Client: What surface does this nanobody cover? The target is a translational machinery protein from Massilia eurypsychrophila, possibly one domain of it.

Target: MSFNNAVVWIDHTKAQVIHFNADAADSESMKTHSTHPHPHQRHGDTHANEDDNTRFFDDIAAALTDAQQILVVGPAQEKTVFVSHLTATMPALAEKIKAVETVDHPSNGELLAHARKYFVSAGGLR

Starting nanobody: EVQLVESGGGLVQAGGFLRLSCELRGSTLSTAIMAWFRQAPGKEREFVAGMFGVEFYGEFVKGRFTISRDNAKSTVYLQMSSLKPEDTAIYFCARAEELPDIENANGPHYWGRGTQVTVSS

The two are predicted to dock like this:
């Protein structure tokens, strides 16, 4: 089944990607695999976490490559950092992002409903 | 050198609409990272909407506000609809320096004076 629309919800631990049209949807989840807590290091060391975030964002980007319209959402700054990452590394994909919205921890059903409503009003659900 | 001039605020009844304008002077709008923030009495500034090609919206907006721009007039707009009394605030236009900072009230170096929006019940 071919879906032109996608929504991704991102926080600091996971992402939920839903591909959809008016009638159907297919979802997948990605989790950060940061396993670099450094109990012997000062709080705030992020060098290892930065590498894990890049891989995490690249995994999300790979899930989105076939979409024609993308809505990016999330509760905190990870959504904006993700968009900044795509703008720098995959500008053609970044141009398909239609909006970035703050959405706090939705269920999959809530996320899909929100995304469908957005695309109906913004540019037509395809 | 860089100036942000807001206009369009005023008094409106609940359920009404208002269009805010922000003219960017001394810089090119099409490459600028622009944002609207608001501050109600006794509250911290909070992100409303932003734009750098892609539109960014805060949680409370819920589809009621739309950001847009007219590069020929060097102006960013905030179209507000379905206004509620809790939307009463001073609305500020701002220019962020980096995209990850667009939602951070401490990120922008350039701010307008603000325009008052008052929504009566």
């Amino acid at each position: 089944m071919s879906f032109n629309n996608a929504v991704v919800w991102i926080d600091h631990t996971k992402a939920q990607v839903i591909h959809f049209n008016a009638d159907a949807a297919d979802s997948e989840s990605m989790k950060t695999h940061s396993t670099h807590p450094h109990p012997h290091q000062r709080h705030g060391d992020t060098h290892a976490n930065e590498d894990d975030n890049t891989r995490f964002f690249d995994d999300i980007a790979a899930a989105l490559t076939d979409a024609q319209q993308i809505l990016v959402v999330g509760p905190a700054q990870e959504k904006t950092v993700f968009v900044s990452h795509l703008t720098a590394t995959m500008p053609a994909l970044a141009e398909k992002i239609k909006a970035v919205e703050t959405v706090d921890h939705p269920s999959n059903g809530e996320l899909l409903a929100h995304a469908r409503k957005y695309f109906v009003s913004a540019g037509g659900l395809r | 050198e860089v100036q942000l001039v807001e206009s369009g605020g005023g008094l409106v009844q609940a359920g009404g609409f208002l269009r805010l304008s922000c003219e960017l002077r001394g810089s090119t709008l099409s490459t600028a990272i622009m944002a609207w923030f608001r501050q109600a009495p006794g509250k911290e500034r909070e992100f409303v909407a932003g734009m750098f090609g892609v539109e960014f919206y805060g949680e409370f907006v819920k589809g009621r506000f739309t950001i847009s721009r007219d590069n020929a007039k060097s102006t960013v707009y905030l179209q507000m609809s379905s206004l509620k009394p809790e939307d009463t605030a001073i609305y500020f236009c701002a220019r962020a320096e980096e995209l990850p900072d667009i939602e951070n009230a401490n990120g922008p170096h350039y701010w307008g004076r603000g325009t008052q929006v008052t929504v009566s019940s």

Consultant: The site in question is a helix and a neighbouring strand, with adjoining loops. The starting design has no reliable pose. Every structure and every gain, loss or tie here is computed, not measured. Numbering runs sequentially along each chain, without an antibody scheme.

Client: The first round is P100L, in CDR3, where the proline has no dependable contacts to describe. True or false: it strengthens predicted binding.

Consultant: True, predicted binding improves, and this becomes the baseline. The binder's Leu100 rests against the target's helix at Thr80 and Val81. Leucine probably supplies a nonpolar reach that proline lacks.

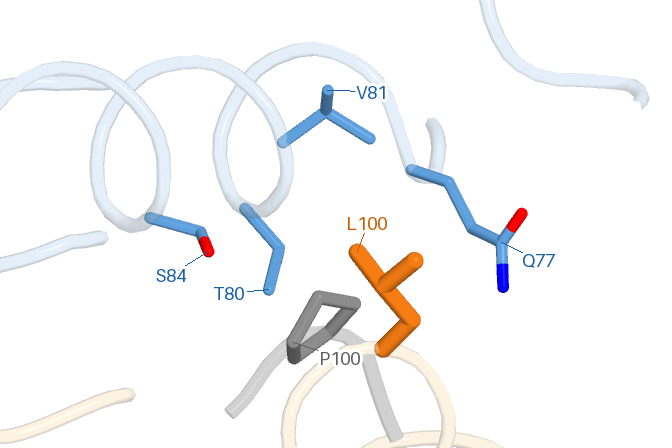
P100L beside target Gln77, Thr80, Val81 and Ser84, with the old side chain gray, the new one orange and the target blue. In every panel, a dashed line is a polar contact in that particular model; a bond that most other predictions lack is treated as absent in the text.

Client: Next, Y57D with I102V. The binder's Tyr57, in CDR2, lies against target Ala99 and Glu101, and its backbone hydrogen-bonds to those of target Val100 and Thr102. Its Ile102, in CDR3, has no steady contact. Would the model lose grip?

Consultant: Yes, its grip would loosen greatly, leaving no reliable pose. Aspartate removes the ring and brings negative charge near target Glu101, a plausible cause, though the swaps aren't separated.

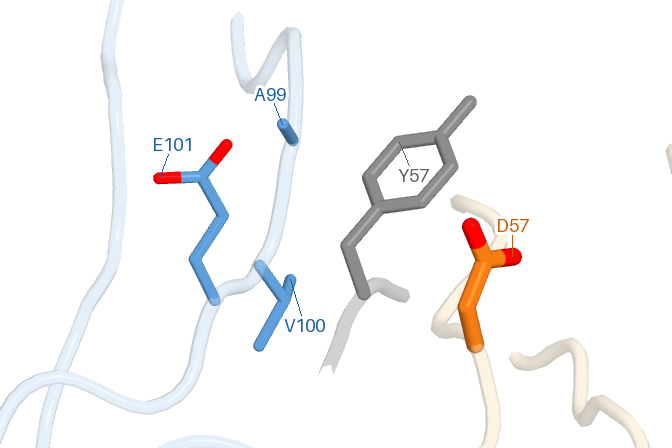
Y57D with target Ala99, Val100 and Glu101.

Client: The binder's Phe56, in CDR2, touches target Thr80 and Val100. Suppose F56L were introduced. What would happen?

Consultant: Predicted binding would weaken sharply, with no settled pose. The ring spans helix and strand, and leucine may be too small to do so.

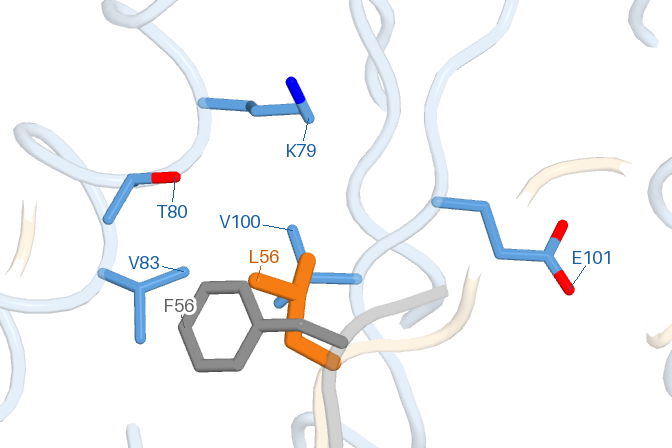
F56L with target Lys79, Thr80, Val83, Val100 and Glu101.

Client: Does F56N, replacing that same ring, bind more tightly or more loosely than the baseline?

Consultant: Far more loosely, by prediction, and the pose is uncertain. A small polar amide seems ill suited to this largely nonpolar spot.

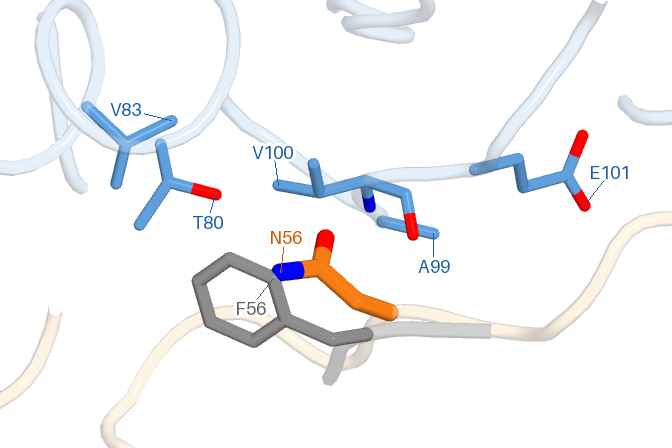
F56N laid onto the earlier pose, near target Thr80, Val83 and Val100.

Client: F56N with Y57E replaces both the ring between helix and strand and the one along the strand. Is that a stronger binder?

Consultant: No, it is predicted to be much weaker, with no trustworthy pose. F56N alone already does that, so glutamate's effect is unclear.

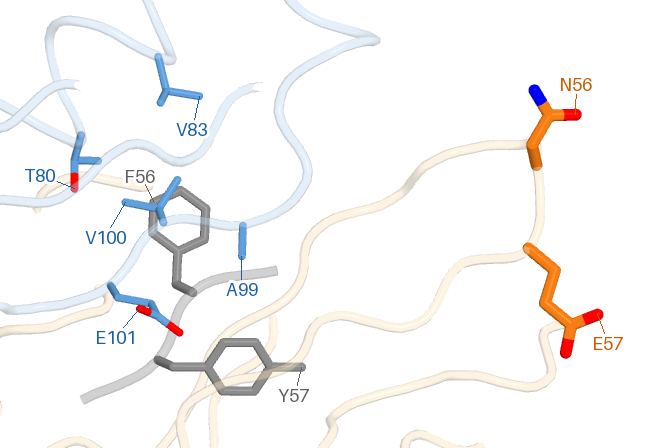
F56N and Y57E laid onto the earlier pose, near target Thr80, Val83, Ala99, Val100 and Glu101.

Client: The binder's Glu55, in CDR2, hydrogen-bonds backbone to backbone with target Val100, while its Ile102 makes no lasting contact. True or false: E55W with I102D strengthens binding.

Consultant: False; computed binding gets much weaker and the pose becomes unreliable. Tryptophan might crowd the strand, or aspartate might unsettle CDR3.

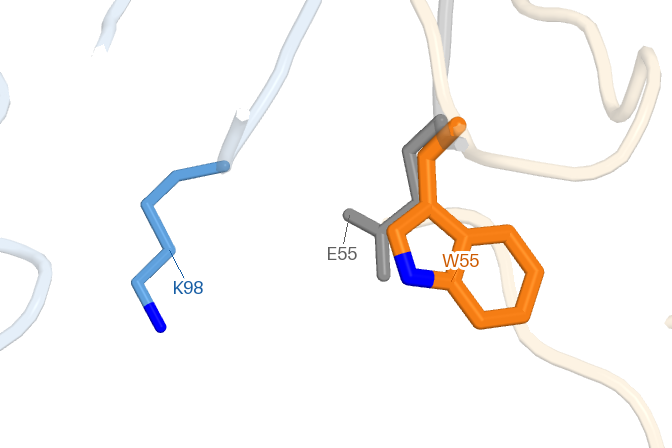
E55W laid onto the earlier pose, near target Lys98.

Client: Y57F removes just the hydroxyl from the ring lying on target Ala99 and Glu101. Would it lose grip?

Consultant: Yes, its modelled grip would loosen. Phenylalanine keeps the same packing and backbone bonds, so the contacts don't explain the loss.

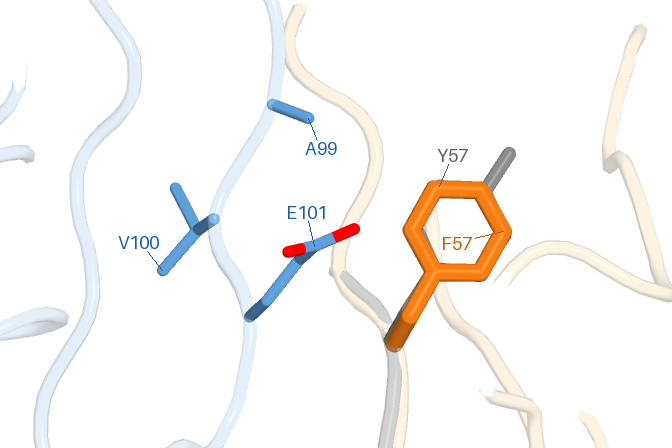
Y57F with target Ala99, Val100 and Glu101.

Client: The binder's Leu99, in CDR3, meets target Thr80 and Ser84. What would L99F do?

Consultant: It would probably weaken binding, and the model no longer settles on a pose. A rigid, larger ring may fit poorly against the helix.

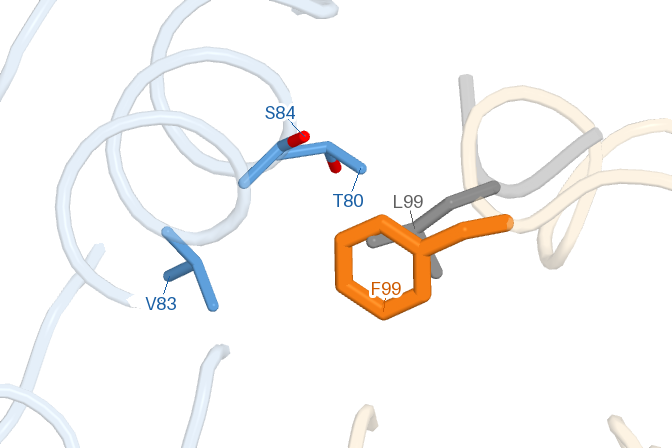
L99F with target Thr80, Val83 and Ser84.

Client: F56Y with Y57T alters the binder's contacts with target Thr80 and Val100, and with Ala99 and Glu101. Tighter or looser?

Consultant: Much looser in the prediction, without a dependable pose. Losing Tyr57's ring is a reasonable suspect, but the added hydroxyl next door could contribute.

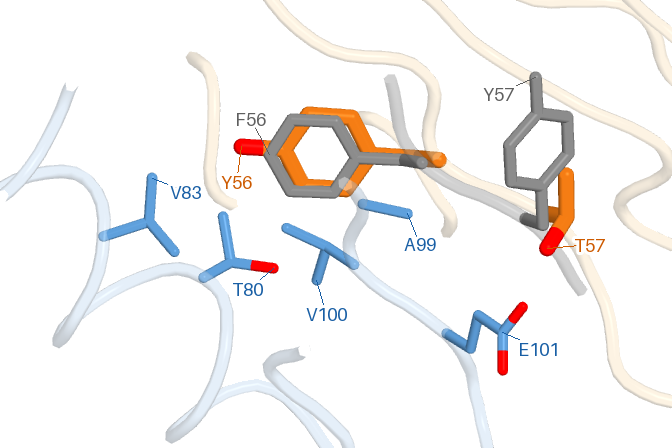
F56Y and Y57T with target Thr80, Val83, Ala99, Val100 and Glu101.

Client: Now T31S with E55P. The binder's Thr31, in CDR1, has no steady contact, and its Glu55 offers that backbone bond to target Val100. Is this a stronger binder?

Consultant: Yes, it is predicted to be far stronger, and both swaps enter the baseline. Pro55 keeps the bond and adds packing against target Lys98 and Ala99, while Ser31 makes no steady contact. Proline may hold the backbone in a shape suited to strand pairing, though its share isn't isolated.

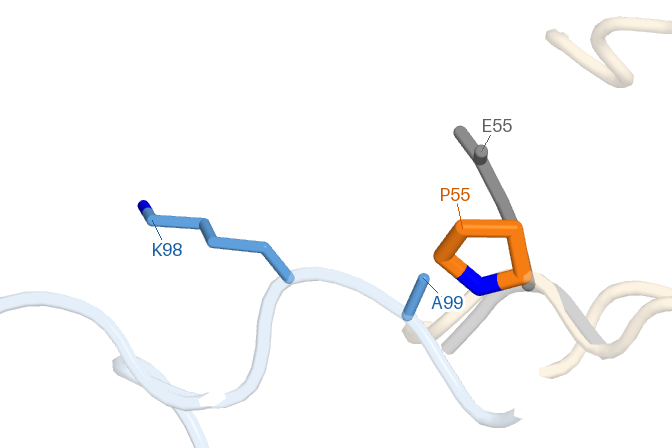
E55P with target Lys98 and Ala99.

Client: The binder's Val54, in CDR2, touches target Ile97, Lys98 and Ala99. True or false: V54L strengthens binding.

Consultant: False; predicted binding gets weaker. Leucine keeps target Ile97 and Ala99 but trades Lys98 for Val100. Valine branches right beside the backbone, which favors an extended chain, and losing that branch may matter.

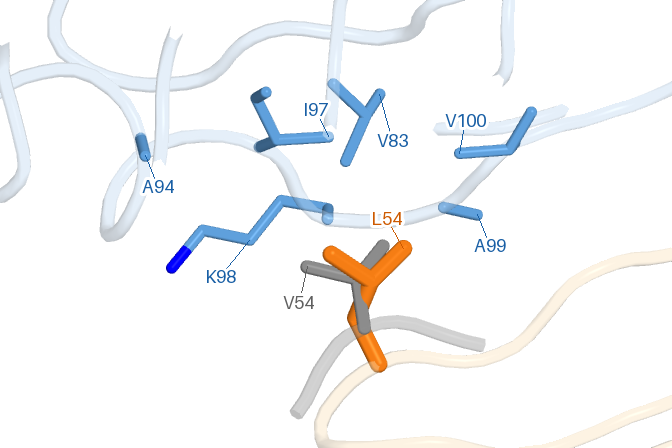
V54L with target Ile97, Lys98, Ala99 and Val100.

Client: G53S with V54I changes that valine and the binder's neighbouring glycine, which has no steady contact. Would it lose grip?

Consultant: No, its computed grip would tighten, and both swaps are carried forward. Ile54 touches target Ile97 and Ala99, Ser53 has no steady partner, and the binder's Phe52 now reaches target Thr87. Isoleucine retains the branch and serine may stiffen the loop; either could help.

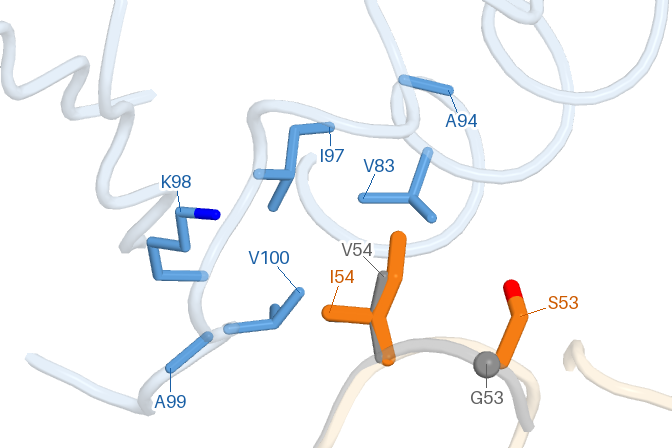
V54I and G53S with target Val83, Ala94, Ile97, Lys98, Ala99 and Val100.

Client: The binder's Phe56 now touches target Thr80, Val83 and Val100. Suppose we introduce F56I?

Consultant: Predicted binding would fall steeply. Isoleucine keeps only target Val100, and the binder's Phe52 leaves Thr87, although its Tyr57 gains a backbone hydrogen bond to target Thr102. Reaching the helix from here seems to take a ring.

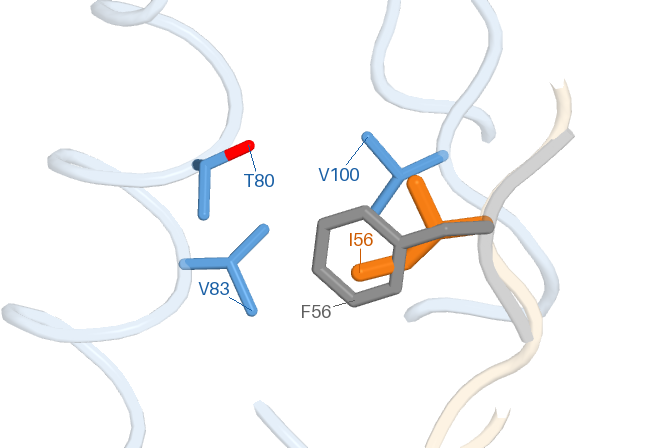
F56I with target Thr80, Val83 and Val100.

Client: The binder's Ile33, in CDR1, has no regular partner on the target. Does I33V bind more tightly or more loosely?

Consultant: Neither; it is expected to bind about as well, so the baseline stays. Valine has no steady contact either. The binder's Phe52 loses target Thr87, which suggests that contact is dispensable.

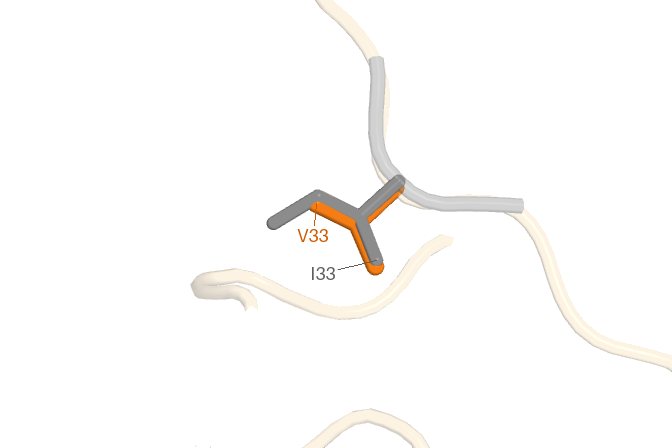
I33V, with no target residue close enough to draw.

Client: The binder's Ile54 touches target Ile97 and Ala99, and its Phe56 touches Thr80, Val83 and Val100. Is I54M with F56Y stronger?

Consultant: No, predicted binding is about the same, and neither swap is kept. Met54 reaches target Val83, Ile97 and Val100, Tyr56 keeps Thr80 and Val100, and the binder's Phe52 picks up Val83. Tyrosine is tolerated in this company, perhaps because the ring survives and neighbours cover Val83.

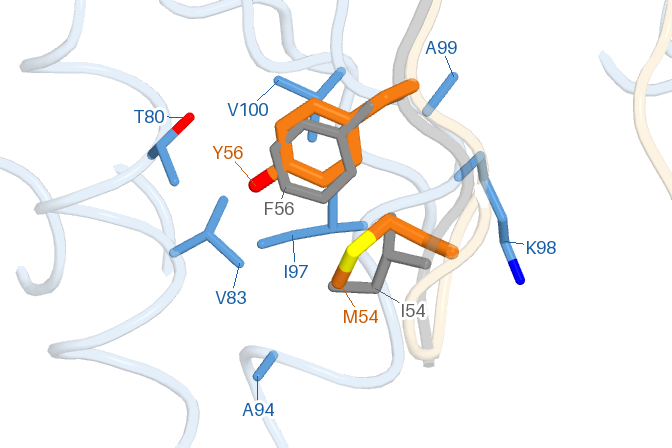
I54M and F56Y with target Thr80, Val83, Ile97, Ala99 and Val100.

Client: The binder's Tyr57 still packs and hydrogen-bonds along the strand, and its Glu103, in CDR3, forms a salt bridge with target Lys79. True or false: Y57M with E103Q strengthens binding.

Consultant: False; modelled binding gets far weaker. Met57 keeps only the backbone bond to target Val100, and Gln103 hydrogen-bonds to target Thr102 instead of bridging to Lys79. The binder's Phe52 loses target Thr87 and its Ile54 loses Ala99. Its Lys62 gains a bond to the target's Thr102 backbone, and its Glu59 moves away from the like-charged target Asp104, but these apparently don't compensate. Either swap could be responsible.

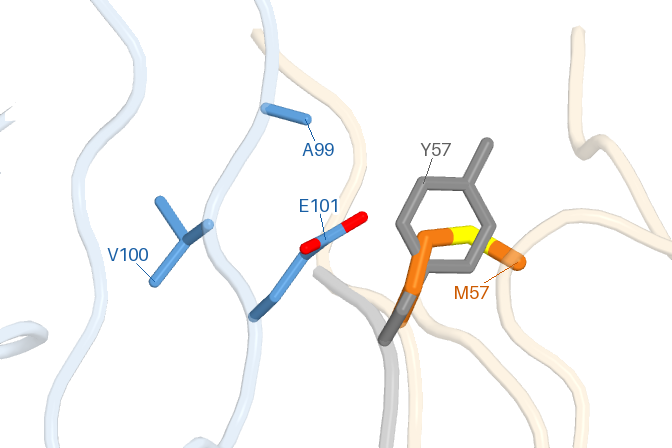
Y57M with target Ala99, Val100 and Glu101.

Client: Take Y57G with L100V. The binder's Tyr57 lies along the strand, and its Leu100 touches target Thr80 and Val81, with a backbone hydrogen bond to Gln77. Would it lose grip?

Consultant: Yes, its predicted grip would loosen greatly, and no reliable pose remains. Both side chains shrink, plausibly giving up strand and helix packing together.

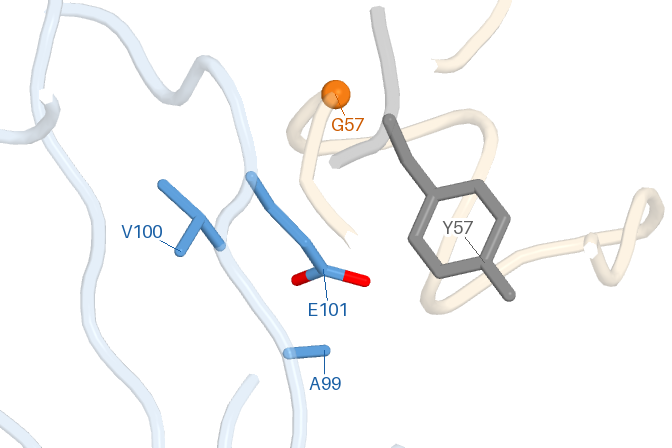
Y57G laid onto the earlier pose, near target Ala99, Val100 and Glu101.

Client: Which design comes out best overall?

Consultant: The one carrying T31S, G53S, V54I, E55P and P100L. It has a confidently modelled interface and is predicted to bind far better than the start.

Final design: EVQLVESGGGLVQAGGFLRLSCELRGSTLSSAIMAWFRQAPGKEREFVAGMFSIPFYGEFVKGRFTISRDNAKSTVYLQMSSLKPEDTAIYFCARAEELLDIENANGPHYWGRGTQVTVSS

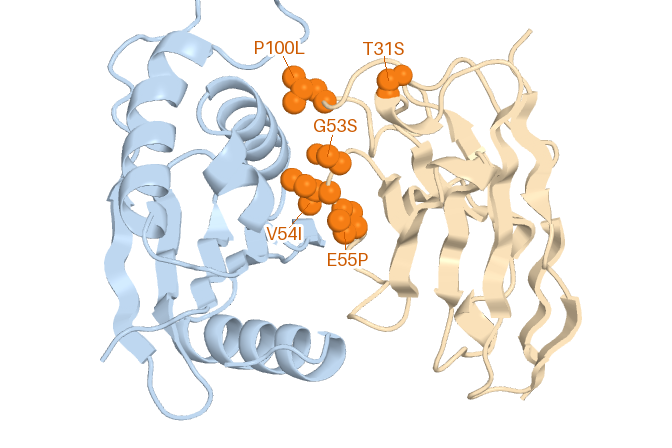
The final complex, target pale blue and binder pale orange, with side chains that differ from the start as orange spheres.

Client: So what does this target want from a binder?

Consultant: The predictions favor a CDR2 that pairs backbone to backbone with the target's strand at Val100 and Thr102. On the binder, that means a branched nonpolar residue at 54, proline at 55, an aromatic ring at 56 bridging strand and helix, and tyrosine at 57. The choices at 54 and 55 each arrive with a second swap, so their individual credit is uncertain.

Against the target's helix, the predictions favor leucines at binder positions 99 and 100. The binder's Glu103 pairs with target Lys79, though its worth is never isolated. Binder positions 31 and 33 make no steady contact.

They argue against leucine at binder position 54, losing the ring at 56, and phenylalanine at 99. Above all, they favor keeping Tyr57: every variant without it has weaker predicted binding, even the one lacking only its hydroxyl.